# Mutations in a minibinder designed against FCF1

The target was the rRNA-processing protein FCF1 from Candidatus Mancarchaeum acidiphilum.

Target sequence: MLMEVIIDTSSLVFSARNKCDIISRINSEIPNAEICVSKGVIRELEGISKGNGGNSIAARTAIEILKNKKVKVYNNNEYVDQWIYNHALENKTQGIGQVIVTNDTEIYNRIKSEKITVKKSTIKCFLK

Starting binder sequence: HAALIKIVKKLLKKYRKLYAREFKKYEKMFEIKERHQAQGASAKQQKRDIKRLQRMAQKILRIWAIILKLKEILEKLEQ

This is the structural model for those sequences.
């Protein structure tokens, strides 16, 4: 795929807490893009999912959405934020179009400083 | 309300068509870049190819941002 939408843990948990499927929202709006996550996102969701609170329920929902949707999983051992940064810079150097989707302010600001398109997931899974 | 919904739906159709057209141009340019690299393109040619791809991708992303905003407006109008 020549266009990637890269989603982190924060956006998936936020979307699931708001009872919306961010993957389906993206697919309806950008049909030519490949939706991608780091393997680290899955590890983070699995850790969160073992509790009993609202975030744990959201993490289990997000895991189920990822299993049931066509999502590319990049295998790696990096922390999610470092992987996103490195992968985004590599995409830029290859001419691969991309959107980073994160509700983490630190990741958002770091990616924005590189002049790479970055969006936050909002209520009802709109991307701003 | 009804007239405005009709206008927004028309704009969405227009921008979705534009997105598809620009994405096809981007795909063709990406294939050209890949072919140039396979043929041993100079560092200068590779830089030109990548810059062109970056500009084309940014245009596609601007069109996409318009589509997103129109979708949000339409959802609010239809509430």
């Amino acid at each position: 795929m020549l266009m990637e939408v890269i989603i982190d843990t924060s956006s998936l948990v936020f979307s699931a807490r708001n009872k919306c499927d961010i993957i389906s929202r993206i697919n309806s709006e950008i049909p030519n893009a490949e939706i991608c996550v780091s393997k680290g996102v899955i590890r983070e969701l699995e850790g969160i999912s073992k509790g009993n609170g609202g975030n744990s329920i959201a993490a289990r929902t997000a895991i189920e959405i990822l299993k049931n949707k066509k999502v590319k999983v990049y295998n790696n051992n990096e922390y999610v934020d470092q992987w996103i940064y490195n992968h985004a810079l590599e995409n830029k150097t290859q001419g691969i179009g991309q959107v980073i989707v994160t509700n983490d302010t630190e990741i958002y600001n770091r990616i924005k400083s590189e002049k790479i398109t970055v969006k936050k997931s909002t209520i009802k899974c709109f991307l701003k | 309300h009804a007239a405005l919904i009709k206008i927004v739906k028309k704009l969405l159709k227009k921008y979705r068509k534009l997105y598809a057209r620009e994405f096809k141009k981007y795909e063709k340019m990406f294939e050209i870049k890949e072919r140039h690299q396979a043929q041993g393109a100079s560092a200068k040619q590779q830089k030109r190819d990548i810059k062109r791809l970056q500009r084309m991708a940014q245009k596609i992303l601007r069109i996409w941002a318009i589509i997103l905003k129109l979708k949000e407006i339409l959802e609010k109008l239809e509430q």

All structures and binding outcomes described here were computed, not measured.

## Trial 1. K33R

Swapping in K33R was predicted to leave the binder much weaker. In binder helix 1, K33 hydrogen-bonded to the backbone of target Q94. Arginine kept that bond and added further hydrogen bonding and packing with Q94, so the contacts did not explain the loss.

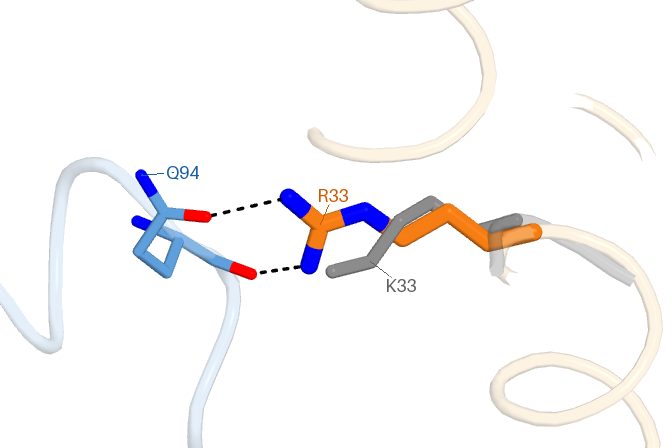
K33R beside target Q94, with the old side chain in gray, the new one in orange and target residues in blue. In every panel, a dashed line is a polar contact in that particular model; the text goes by what most predictions agree on, which may be fewer bonds.

## Trial 2. F23Y+Y26D+F30Y

The F23Y+Y26D+F30Y variant appeared in the model to bind far less strongly than the baseline, and it could not be placed reliably. In helix 1, F23 had packed against target M3 and N32, and F30 against target L2 and I96. Y26 had rested on target L2 and hydrogen-bonded to the backbone at L2, G95 and G97. Added polarity may have disrupted this aromatic face, although no mutation was isolated.

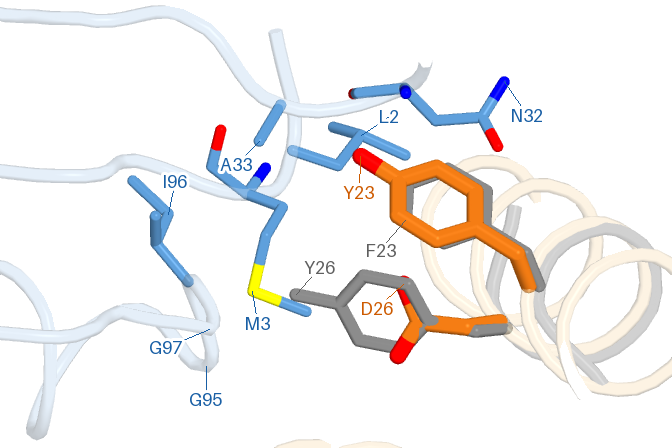
F23Y+Y26D overlaid on the earlier pose, near target L2, M3, N32 and G95–G97.

## Trial 3. Y26S

When introduced alone, Y26S impaired predicted binding. Serine only grazed target L2 and lost tyrosine's bonds to the target backbone, probably because its hydroxyl could not reach as far. Binder F30 and K33 also lost their respective contacts with target I96 and Q94.

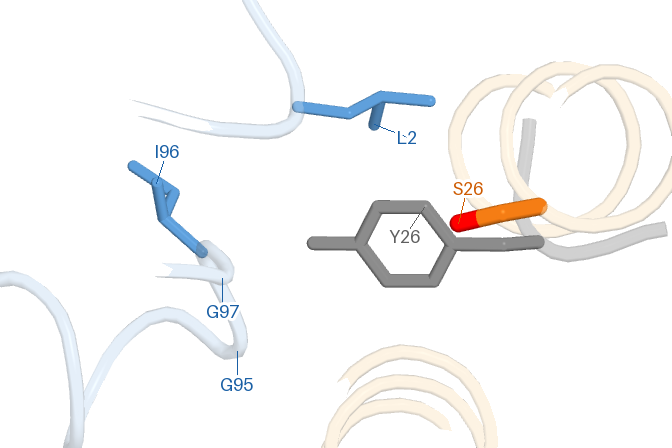
Y26S with target L2, G95, I96 and G97.

## Trial 4. F30L+K33M+E72L

Per the model, F30L+K33M+E72L moved binding sharply downward, leaving no trustworthy pose. The mutations removed the ring lying on target L2 and I96, the amine bonded to target Q94, and the helix 2 carboxylate paired with target K128. Their individual costs could not be separated.

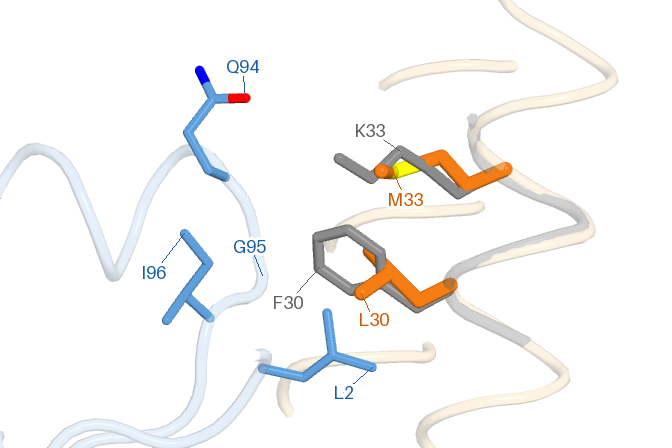
F30L+K33M superimposed on the earlier pose, near target L2 and Q94–I96.

## Trial 5. K33L+Q58H+K71F

Built from the baseline, K33L+Q58H+K71F was predicted to be by far the weaker binder, and its placement was uncertain. In helix 2, Q58 had only brushed target T117, and K71 target E29 and F126. Leucine's inability to replace the K33 bond to target Q94 was a plausible but unproven cause.

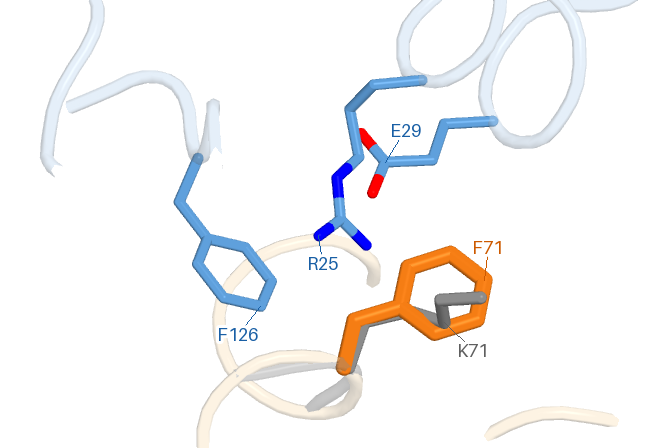
K71F overlaid on the earlier pose, near target R25, E29 and F126.

## Trial 6. F23Q

F23Q was likely a setback for computed binding. Phenylalanine's packing on target M3 and N32 gave way to faint contact with target M1–M3, and binder Y26 and F30 disengaged from target L2. A ring here may have supported the neighboring aromatics better than a flexible amide.

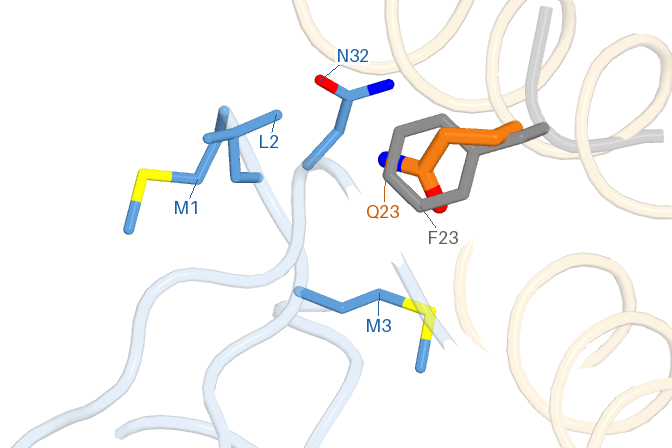
F23Q with target M1, L2, M3 and N32.

## Trial 7. E27Q

Swapping in E27Q gave a stronger predicted binder, which became the baseline. In helix 1, glutamate had packed against target L2, whereas glutamine hydrogen-bonded to the backbone of target M1. Binder Y19 engaged target P31, and F23 took up packing on target L2 as Y26 and F30 left it. A neutral amide probably suited this largely nonpolar terminus better than a charge.

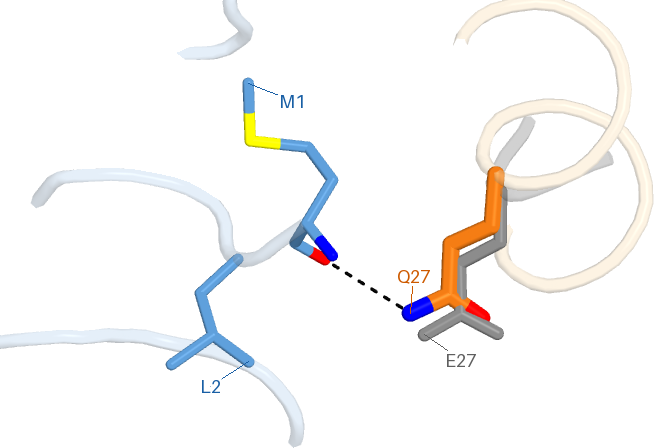
E27Q beside target M1 and L2.

## Trial 8. E34Q+A57L+W64L

The E34Q+A57L+W64L variant seemed in the model to bind more strongly than the baseline and replaced it, retaining E27Q. Position 34 made no lasting target contact either way. In helix 2, L57 packed against target G97, which alanine had scarcely reached. W64 had spanned target I30, V99, K119 and L127, while L64 kept only I30. Binder Y26 and Q27 returned to target L2, with Q27 giving up its bond to M1. Redistributing bulk may have seated the helix better, but no single mutation could be credited.

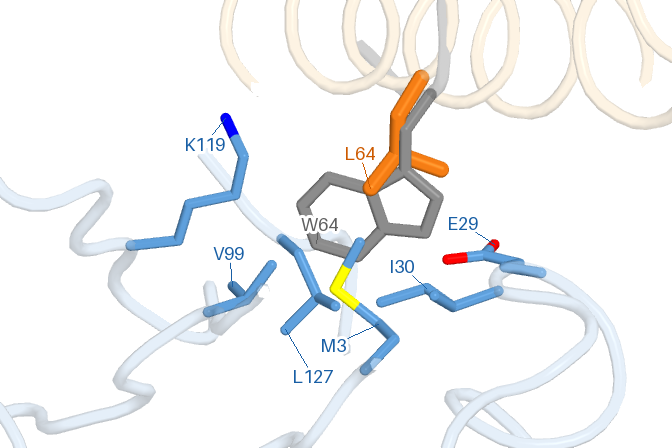
W64L among target M3, E29, I30, V99, K119 and L127.

## Trial 9. R16L+Q46I+E72D

Introducing R16L+Q46I+E72D had essentially no effect on predicted binding, and the baseline was kept. Position 16 in helix 1 traded a marginal contact with target S28 for one with P31, while position 46 in helix 2 stayed unengaged. The shorter D72 preserved the salt bridge to target K128 but lost packing on F126, which appeared dispensable here.

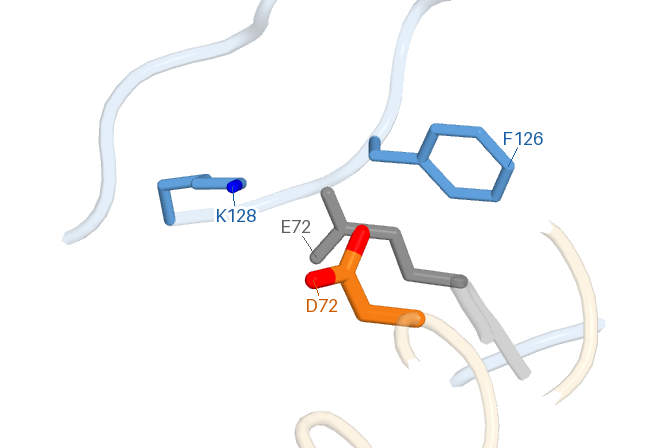
E72D with target F126 and K128.

## Trial 10. Y19W+F23H+K71H

After Y19W+F23H+K71H, modelled binding moved neither up nor down, so the mutations were not retained. W19 lost tyrosine's backbone bond to target P31 but packed on P31 and N32. H23 kept target N32 while losing L2 and M3, and H71 rested on target E29 as lysine had. The larger ring at 19 may have offset the smaller one at 23.

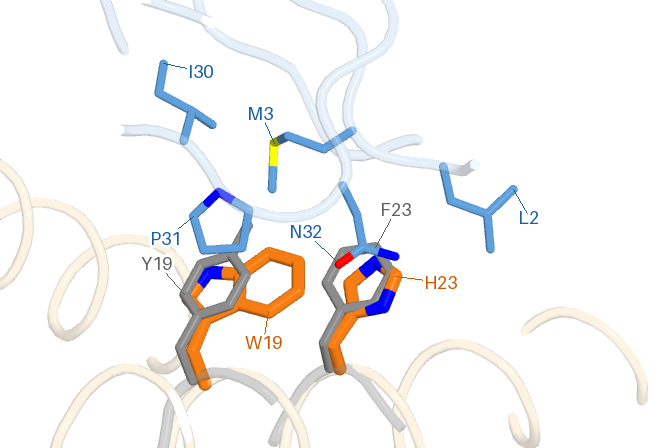
Y19W+F23H near target L2, M3 and I30–N32.

## Trial 11. Q37K

The Q37K variant was predicted to be neither stronger nor weaker than the baseline and was set aside. Neither side chain at this helix 1 position contacted the target consistently, so the added charge presumably had no partner.

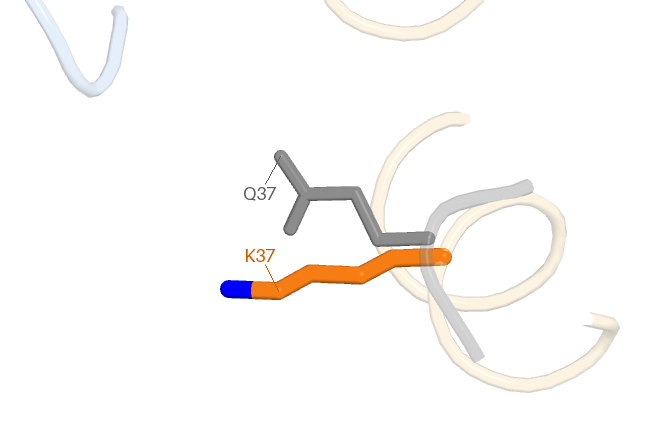
Q37K, with no target residue close enough to be drawn.

## Trial 12. A20M

A20M was likely a wash for computed binding, and the baseline stood. Methionine reached from helix 1 to target P31 and N32, where alanine had made no stable contact. Extra packing on this loop apparently added little.

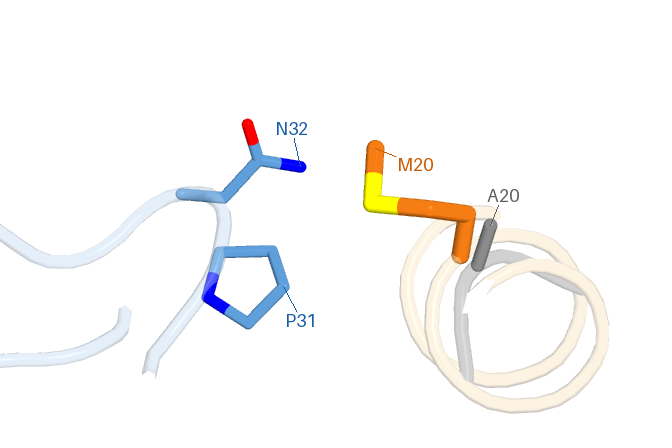
A20M beside target P31 and N32.

## Trial 13. Y26N+L57A+L68F

Swapping in Y26N+L57A+L68F left a far weaker predicted binder. N26 lost all of tyrosine's steady target contacts, and A57 only skimmed target G95 and G97. In helix 2, F68 added target I30 to leucine's contacts with E29 and K119. As with Y26S, binder F30 and K33 let go of target I96 and Q94, suggesting that losing the tyrosine contributed.

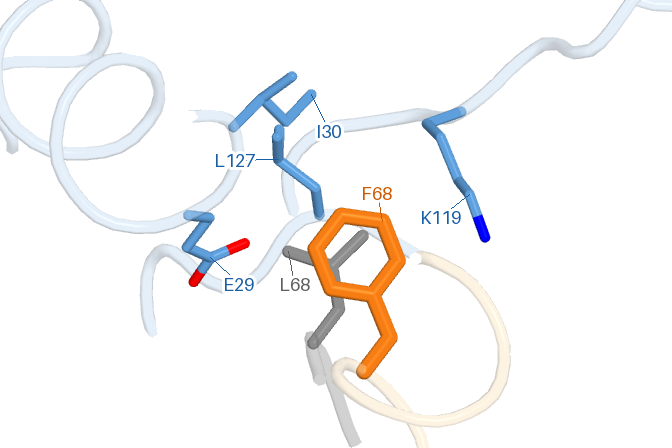
L68F with target E29, I30, K119 and L127.

## Trial 14. F30V+L68E+E75D

The F30V+L68E+E75D variant seemed to bind much less strongly in the model, and its pose shifted. V30 lost phenylalanine's packing on target L2, G95 and I96, barely reaching M1. E68 exchanged packing for a salt bridge with target K119. D75, in helix 2, stayed on target F126 but lost the salt bridge to R25. Binder K33, I50 and L53 also lost contacts along the target's T93–G95 stretch, which the smaller residue at 30 may have failed to anchor.

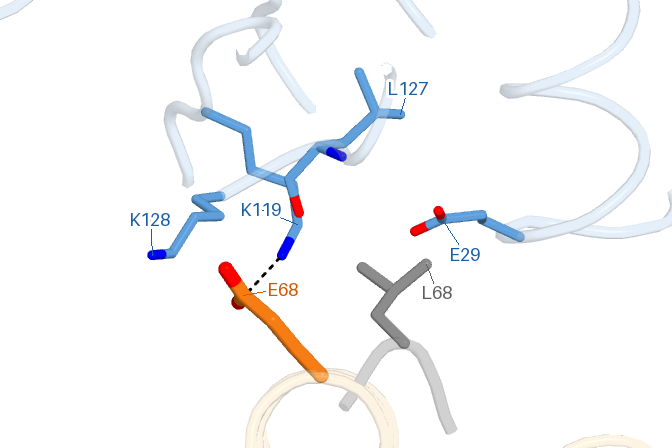
L68E near target E29, K119, L127 and K128.

## Trial 15. I50F

When introduced into helix 2, I50F left predicted binding about the same and was not kept. Isoleucine had packed on target T93 and Q94, and phenylalanine kept only T93. This site appeared to tolerate extra bulk without rewarding it.

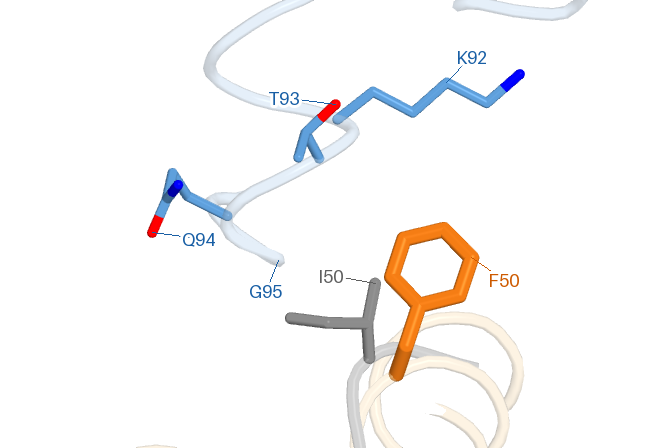
I50F beside target K92–G95.

## Trial 16. L61M+K71Y+E72M

Per the model, L61M+K71Y+E72M left binding level with the baseline, which was retained. In helix 2, M61 extended leucine's contact with target M3 to G97 and T117, and Y71 stayed on target E29. M72 packed against target F126 and K128 without the salt bridge, suggesting that this charge pair was replaceable.

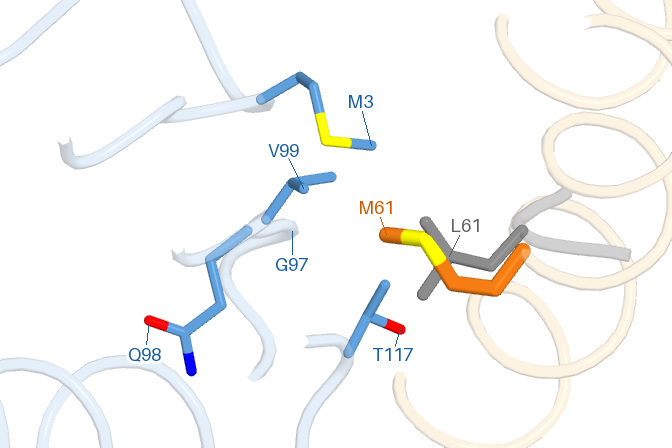
L61M with target M3, G97–V99 and T117.

## Final design and target preferences

The best design came from trial 8 and carried E27Q+E34Q+A57L+W64L. It had a confidently modelled interface and was predicted to bind far better than the starting binder.

Final binder sequence: HAALIKIVKKLLKKYRKLYAREFKKYQKMFEIKQRHQAQGASAKQQKRDIKRLQRMLQKILRILAIILKLKEILEKLEQ

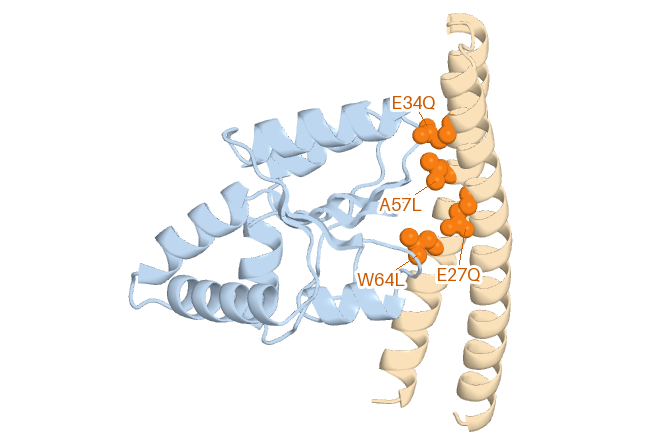
The final complex, with the target in pale blue, the binder in pale orange and side chains differing from the start as orange spheres.

On helix 1, the predictions favored an aromatic face against the target's N-terminus and G95–G97 loop. Y26 supplied a long side chain that hydrogen-bonded to the target backbone, flanked by F30 and a ring at 23, where histidine was tolerated within a combined variant. Glutamine was preferred to glutamate at 27, and lysine to arginine at 33, beside target Q94.

On helix 2, the predictions favored hydrophobic residues at 50, 57, 61 and 64, including the leucines at 57 and 64 that arrived together with Q34. L68 on target E29 and K119, and E75 paired with target R25, were changed only in combinations that fared much worse. Binder positions 16, 19, 20, 37, 46, 71 and 72 accepted some substitutions without gain.

The predictions argued against short polar residues at 26, glutamine at 23, and replacing K33 or F30, although F30 was never changed alone. Added contacts did not by themselves ensure stronger predicted binding.